# Mutational analysis of a nanobody designed against 5-formyltetrahydrofolate cyclo-ligase

A surface that mixes acidic, basic and nonpolar side chains poses a chemical dilemma: a binder must cover the nonpolar groups without stripping water from charges it cannot pair. The site examined here, on *Sphingomonas* 5-formyltetrahydrofolate cyclo-ligase, presented such a mixture across loops, helices and strands. All structures and binding outcomes below were computed, not measured.

Target sequence: MAVPSPPAPDKSALRAAARAARAALGESRPVIAPRPELLSLLAPGLTIATYAPMGGEADPAPLASAAVAAGCALALPHVIDRPTPIRFLRWREDDALVAGPFGLQQPVDHMEEVAPDLILTPLVAFDRTLARLGQGAGHYDRAFARYPAAHRIGVAFCVQEVDRLPTDPWDMPLHAIITEREWITA

Starting nanobody (VHH) sequence: DVQLVESGGGLVQPGGSLRLSCAYSGSSSSDYQTDWYRQAPGKERELVAGIGRSRILGADSTNYADSVKGRFTISRDSAKNTVYLQMNSLKPEDTAVYYCNAFRIVRGRALYYWGQGTQVTVSS

A model of the two together, with the target as the first chain:
């Protein structure tokens, strides 16, 4: 008989606390600079999925620029609706974006579909086991399932760390998390 | 052109095991994301498990639907050019036609290839 887990912290409460910690940074948000560990994963010909940050999400632009400088191509997620599988569409840094579902900014729908080698992943909270808590829409969970060969890198401020997230042992954790202070791996 | 042939389905009692095979011809399985889907009568086709080659890690990476985690294992045998789905602890709700799918993006086009399917029936 399995010992019952302690009651998991309410995911809604964890999101609220992490968003408040992030909001407390205000105008003093640190830059998340490319670290040598990320740079070591980049090579010409790879496709790096980045994202257009929303709300208080950490801005991946310096990481995306480093990827382009290393000879990588960029992609952004493209969402049509809930039942339609997420795609990654080719995107260059100055390409125009259009409004998509859930307030997302995304590439126009006829841009080249690509398979990412590495996915820069926004998150609300994370822990040292590389679990992440997203906005709750499940988009990146579906992306990880669709592209299981892609390297999964969380992008966050250090204040978004929590002691422990509720997870299932079968979840696909991140491979690493980059913050303004460190590169976190298992 | 890529062709996929599924095999290994059959009738099995609850709690039993089966191993499905998805044999590639016309191309290397290492060039594709290989997914197993299943479709029960009257239901939508659903993803069961997937395996793909990570170009960064130089190794296969796998994923599973929540309903099969811990019971099913996907693997690749590159020498036989075959992807396997080991299904243990089978339940009646695993009864379905199982399909393998090969997926690759080439020059911005998504290429999909499907096998013919193999029936798995879990029944007393």
């Amino acid at each position: 008989m399995a010992v019952p887990s302690p009651p998991a912290p309410d995911k809604s409460a964890l999101r609220a606390a992490a968003r408040a910690a992030r909001a407390a940074l205000g105008e003093s948000r640190p830059v998340i600079a490319p670290r040598p560990e990320l740079l070591s994963l980049l090579a010409p010909g790879l496709t790096i999925a980045t994202y257009a940050p929303m709300g208080g999400e950490a801005d991946p632009a310096p990481l995306a620029s480093a990827a382009v400088a290393a000879g990588c191509a960029l992609a952004l997620p493209h969402v049509i609706d809930r039942p339609t599988p997420i795609r990654f569409l080719r995107w260059r840094e100055d390409d125009a974006l259009v409004a998509g579902p859930f307030g997302l900014q995304q590439p126009v729908d006829h841009m080249e579909e690509v398979a990412p080698d590495l996915i820069l992943t926004p998150l609300v909270a994370f822990d040292r086991t590389l679990a992440r808590l997203g906005q709750g829409a499940g988009h990146y969970d579906r992306a990880f399932a669709r592209y299981p060969a892609a390297h999964r890198i969380g992008v966050a401020f250090c204040v978004q760390e929590v002691d422990r997230l509720p997870t299932d042992p079968w979840d696909m954790p991140l491979h690493a998390i980059i913050t303004e202070r460190e590169w976190i791996t298992a | 052109d890529v062709q996929l042939v599924e095999s290994g389905g059959g009738l099995v009692q609850p709690g039993g095991s089966l191993r499905l095979s998805c044999a590639y011809s016309g191309s290397s399985s290492s060039d594709y994301q290989t997914d197993w889907y299943r479709q029960a009568p009257g239901k939508e086709r659903e993803l069961v498990a997937g395996i793909g080659r990570s170009r960064i890690l130089g190794a296969d990476s796998t994923n599973y639907a929540d309903s099969v985690k811990g019971r099913f294992t996907i693997s690749r045998d590159s020498a036989k050019n075959t992807v396997y789905l080991q299904m243990n602890s089978l339940k009646p709700e695993d009864t379905a036609v199982y399909y393998c799918n090969a997926f690759r993006i080439v020059r911005g086009r998504a290429l999909y290839y499907w096998g013919q399917g193999t029936q798995v029936t879990v029944s007393s």

Residues were numbered sequentially along each chain, without an antibody numbering scheme. Each candidate was made from the best design so far, called the template, and compared with it. The starting design had no reliably modelled position on the target, so its contacts were unknown.

## 1. I105V

The first mutation removed a methyl group from Ile105 in CDR3, the binder's third recognition loop. Predicted affinity was lower than the template's. The candidate could not be placed reliably either, which left the loss unexplained.

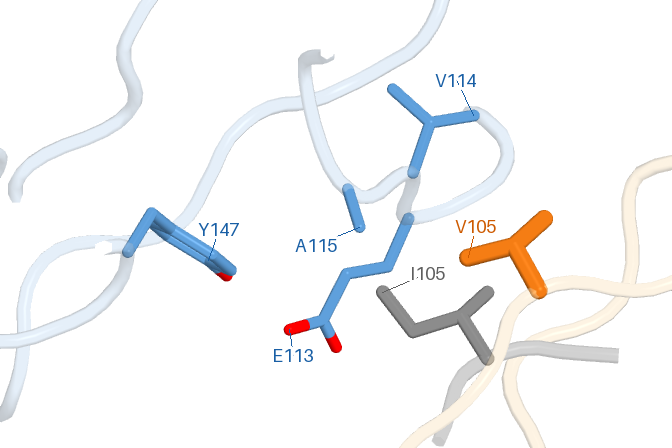
I105V near target Glu113, Val114, Ala115 and Tyr147, with the old side chain in gray, the new one in orange and target residues in blue. In every panel, a dashed line is a polar contact in that particular model; the description keeps to bonds found in a majority of the models.

## 2. R107V

Binder Arg107 in CDR3, whose partners were unknown, gave up its long cationic side chain for a short, branched nonpolar one. Binding was predicted to deteriorate. Val107 had no dependable contacts from which to infer a cause.

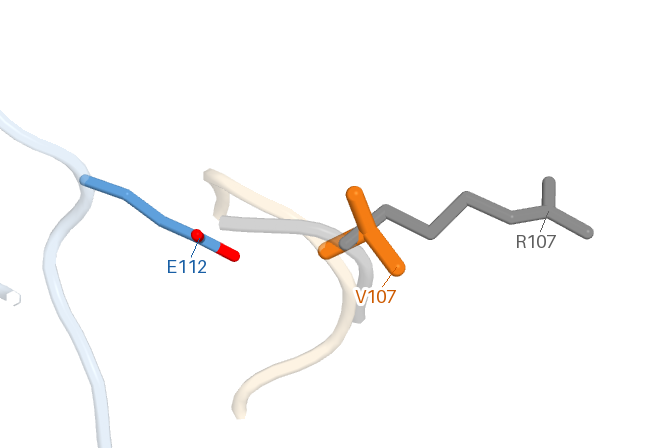
R107V beside target Glu112.

## 3. G108P and Y112F

Two binder CDR3 residues with undefined contacts changed together: flexible Gly108 became proline, and Tyr112 lost its hydroxyl. Following these mutations, the binder was expected to bind less tightly. Its placement stayed uncertain, and the two effects could not be separated.

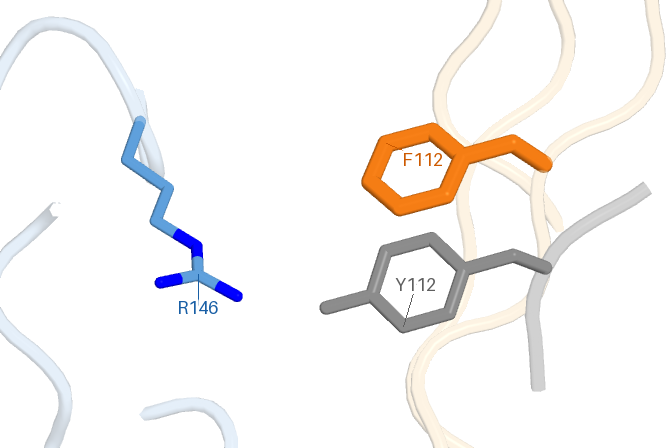
Y112F beside target Arg146.

## 4. G108D

Binder Gly108, still without an assigned partner, was mutated alone to aspartate. Computed affinity was lower, and no clear interface emerged. Both candidates lacking this glycine had fared worse, hinting that the loop needed its backbone freedom.

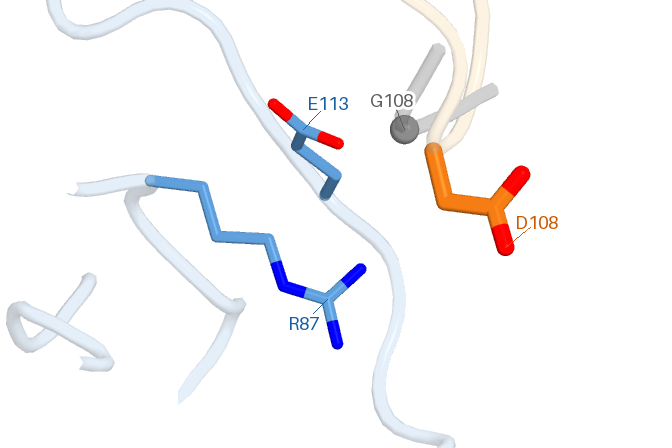
G108D with target Arg87 and Glu113, the old binder superimposed on the new pose.

## 5. R55F

In the binder's CDR2, Arg55, which had no established contacts, became an uncharged, aromatic phenylalanine. Modelled binding weakened. The complex was too uncertain to show whether the lost charge or the added ring was responsible.

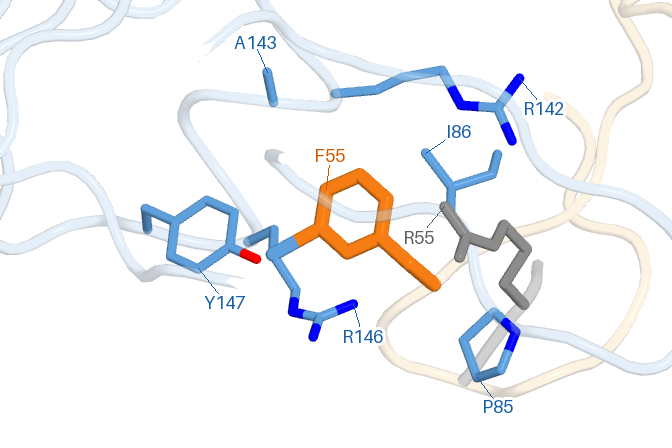
R55F with target Pro85, Ile86, Arg142, Arg146 and Tyr147, the old binder superimposed on the new pose.

## 6. L57M

Binder Leu57 in CDR2, also without known partners, became methionine. The candidate was expected to bind about as tightly as the template and was not carried forward. Its model did define a contact, with Met57 resting against target His151. The similar size and nonpolar character of the two side chains probably made them interchangeable.

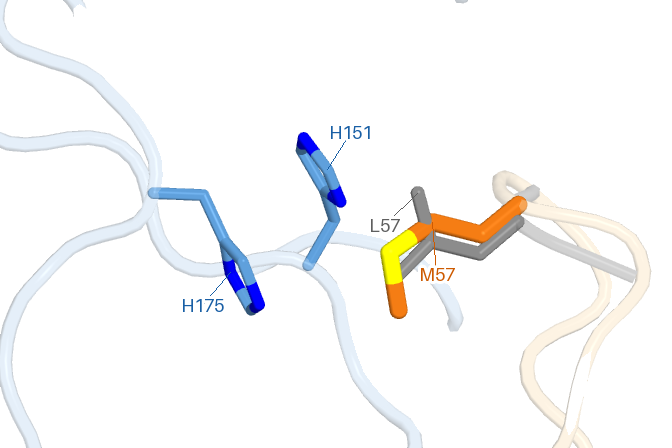
L57M with target His151 and His175.

## 7. Q33G

This mutation deleted the side chain of binder Gln33, a CDR1 residue with unresolved contacts. Predicted affinity fell below the template's. Glycine reduces packing surface and loosens the backbone, but no trustworthy complex was available to support either explanation.

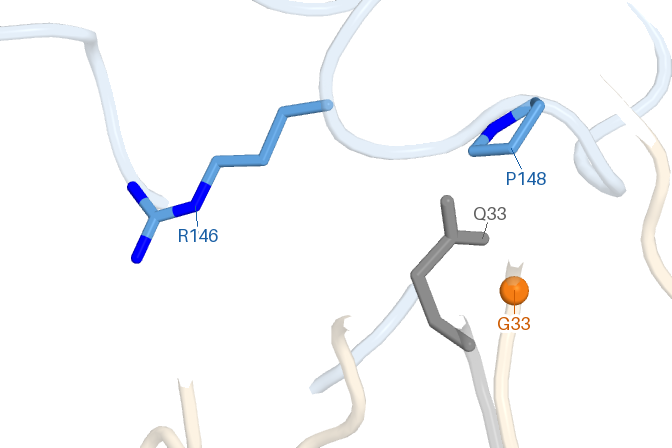
Q33G with target Arg146 and Pro148.

## 8. D35E and R55N

Binder Asp35 in CDR1 was lengthened to glutamate, and Arg55 became a shorter, neutral asparagine; neither had defined partners beforehand. Binding was computed to deteriorate, and the binder's orientation remained unsettled. The result echoed R55F, although the longer acid could also have contributed.

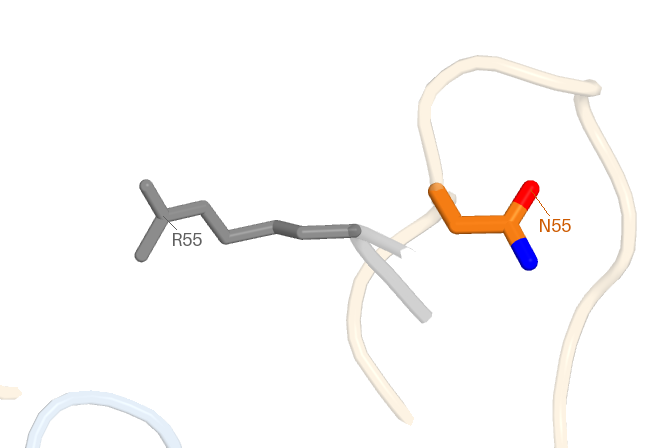
R55N, with the old binder superimposed on the new pose and no target residue near enough to draw.

## 9. S54H

Binder Ser54, a small CDR2 residue with no assignable contacts, became a bulkier histidine. The candidate was expected to bind less tightly. No credible docked arrangement accounted for this, and the starting design remained the template.

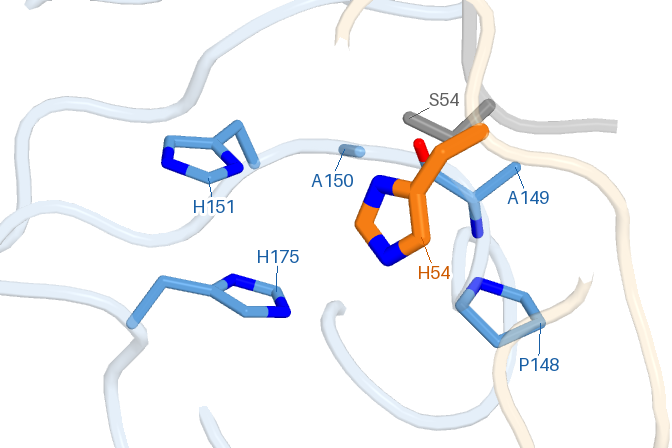
S54H with target Pro148, Ala149, Ala150, His151 and His175.

## 10. R53Y and A110G

Binder Arg53 in CDR2 became tyrosine, and Ala110 in CDR3 became glycine; the contacts of both had been unknown. Predicted affinity was higher, and the candidate became the template, carrying both mutations forward.

The binder now had a well-defined position, yet Tyr53 only grazed target Ala149, and Gly110 only brushed target Glu113. Such light contacts did not explain the gain. Removing a charge or freeing the CDR3 backbone may have helped the loops settle, but neither mutation was tested alone.

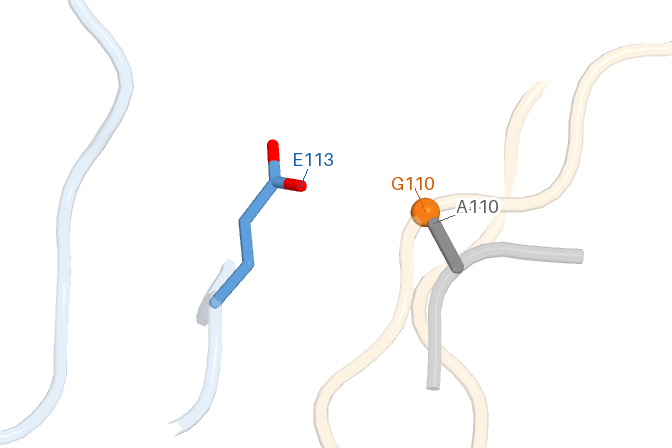
A110G beside target Glu113.

## 11. G52E

Binder Gly52 in CDR2, in marginal contact with target Ala149, became glutamate. Binding was predicted to worsen, and the defined placement was lost. A long, charged side chain probably found too little room or solvent at this position.

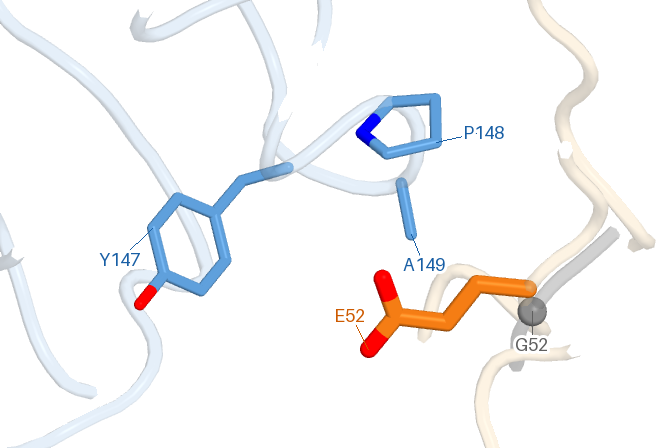
G52E with target Tyr147, Pro148 and Ala149.

## 12. Q33I and I56F

Binder Gln33, which lay against target Pro148, became isoleucine. In CDR2, binder Ile56, nestled among target Leu41, Asp117 and His151, became phenylalanine. Following these mutations, the binder was expected to bind far less tightly and could no longer be positioned with confidence. The ring may have crowded a space suited to isoleucine, or branching at position 33 may have disturbed the fit against Pro148; the paired change left this open.

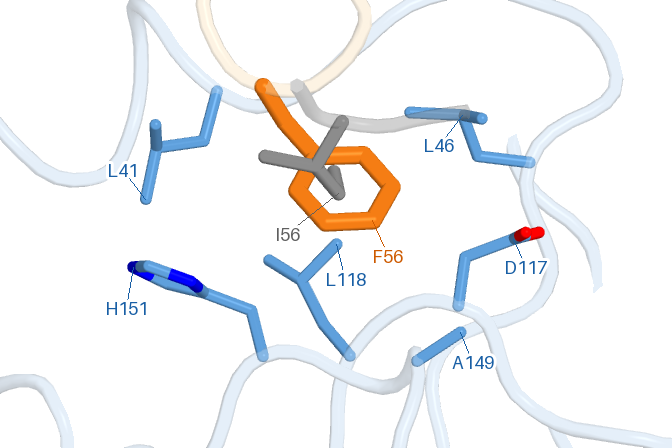
I56F with target Leu41, Leu46, Asp117, Leu118 and His151.

## 13. I105K

Binder Ile105, which in this template lay along target Glu113, Val114 and Ala115, became lysine. Computed affinity was far lower, and the interface became indeterminate. Although lysine could in principle have paired with Glu113, the result suggested that compact nonpolar packing mattered more here than an opposite charge.

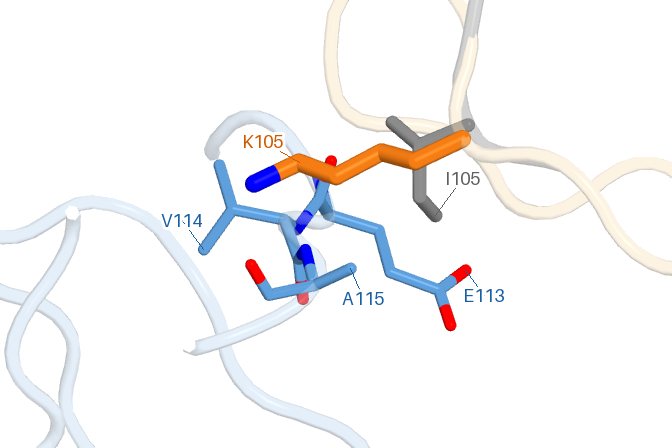
I105K with target Glu113, Val114 and Ala115, the candidate superimposed on the earlier design's pose.

## 14. Y112D

Binder Tyr112, which leaned against target Arg146 and hydrogen-bonded to it, became aspartate. Predicted binding improved greatly, and the candidate became the template.

Asp112 formed a salt bridge with Arg146. Elsewhere, binder Ser54 lost its packing and hydrogen bond with target Ala149, and binder Ser61 lost a hydrogen bond to the backbone of target Pro148. The charge pair apparently outweighed these losses, plausibly because a carboxylate offers arginine both hydrogen-bond acceptors and electrostatic attraction. The earlier Y112F had supplied no such group, although G108P obscured its effect.

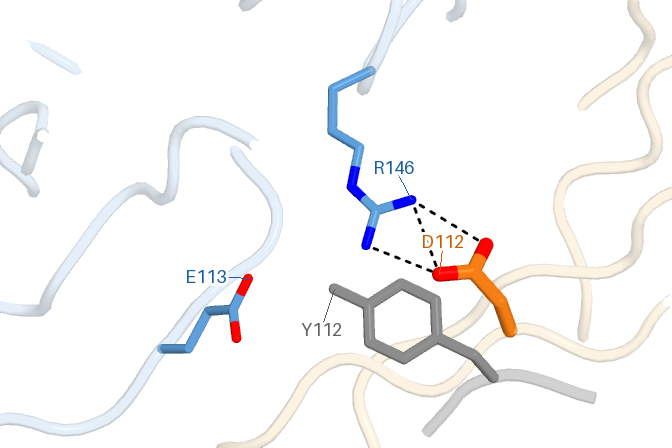
Y112D with target Glu113 and Arg146.

## 15. D35M

Binder Asp35, which scarcely reached target Ala145 and Pro148, became methionine. The candidate was expected to bind more tightly and was adopted as the template.

Met35 packed against target Arg146 and Pro148. Binder Gln33 gained contact with target Tyr147, framework Leu47 met target Met172, and framework Asn63 hydrogen-bonded to the backbone of target Phe144, while binder Ser61 lost contact with target Ala149. A flexible nonpolar side chain probably suited the proline ring and the arginine's hydrocarbon stem, and avoided the cost of burying an acid. The earlier D35E, which added length but kept the charge, was consistent with this view, though it had not been tested alone.

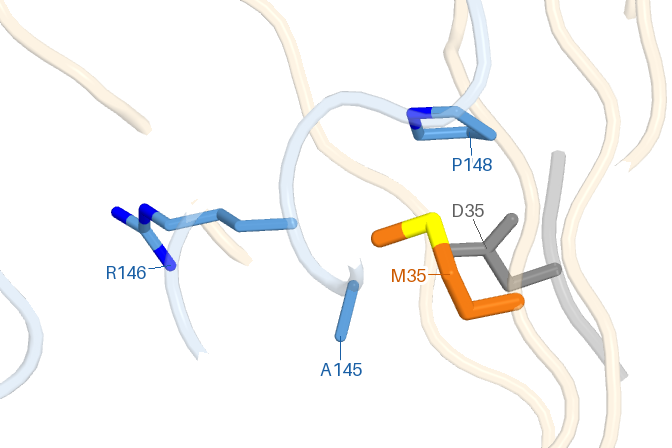
D35M with target Ala145, Arg146 and Pro148.

## 16. I105V

Binder Ile105, still lying along target Glu113, Val114 and Ala115, was shortened to valine in the updated template. Predicted affinity was similar, and isoleucine was retained. Val105 kept the same partners, suggesting that the extra methyl group was dispensable in this interface. The same mutation had been unfavorable in the starting design, so its effect apparently depended on the surrounding sequence.

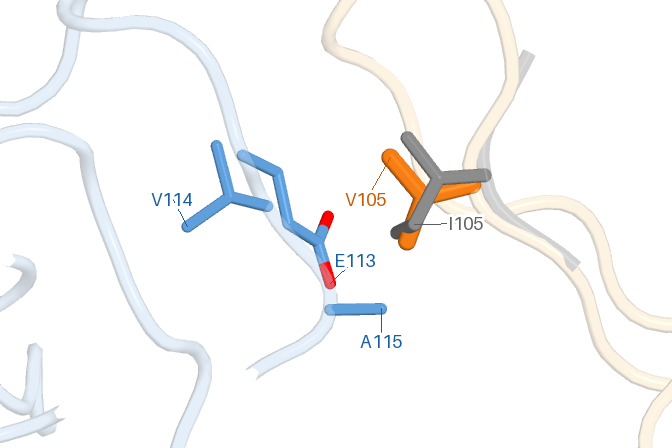
I105V with target Glu113, Val114 and Ala115.

## The resulting design and the site's preferences

The best design was candidate 15, which combined D35M, R53Y, A110G and Y112D. It was predicted to bind far better than the starting design, through a confidently modelled interface.

Final sequence: DVQLVESGGGLVQPGGSLRLSCAYSGSSSSDYQTMWYRQAPGKERELVAGIGYSRILGADSTNYADSVKGRFTISRDSAKNTVYLQMNSLKPEDTAVYYCNAFRIVRGRGLDYWGQGTQVTVSS

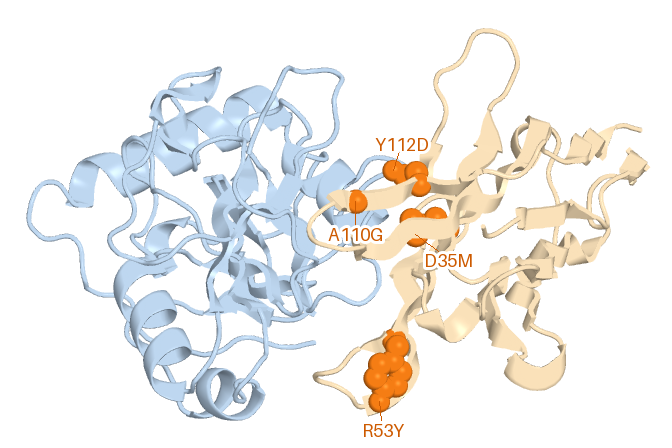
The whole final complex, with the target in pale blue, the binder in pale orange and side chains that differ from the start as orange spheres.

Around target Arg146, Tyr147 and Pro148, the predictions favored a charge pair alongside nonpolar packing. This meant an acid at binder position 112 to meet Arg146 and a flexible nonpolar side chain at 35. Binder Phe103 added an aromatic contact with Arg146 and Tyr147, while binder Gln33 covered Tyr147 and Pro148 and hydrogen-bonded to the backbone of target Ala149.

Along target Glu113 to Ala115, the models favored a branched aliphatic residue at binder position 105, with glycines at 108 and 110 hydrogen-bonding to Glu113 through their backbones. In CDR2 they favored Arg55, which formed a salt bridge with target Asp117 and a hydrogen bond to the backbone of target Gly45. Binder Ile56 fitted a patch including target Leu41, Leu46 and Leu118, and either leucine or methionine served at 57 against target His151. The binder's framework also contributed, though it was never varied: Leu47 and Asn63 met target Met172, and Asp66 and Ser67 made backbone hydrogen bonds with target Pro169.

The predictions argued against lysine at binder position 105, acids at 52 or 108, histidine at 54, valine at 107, and the loss of Gln33 or Arg55. They also strongly disfavored Q33I combined with I56F. Overall, they favored charge where it formed a salt bridge and uncharged side chains where the binder lay against the target's nonpolar groups.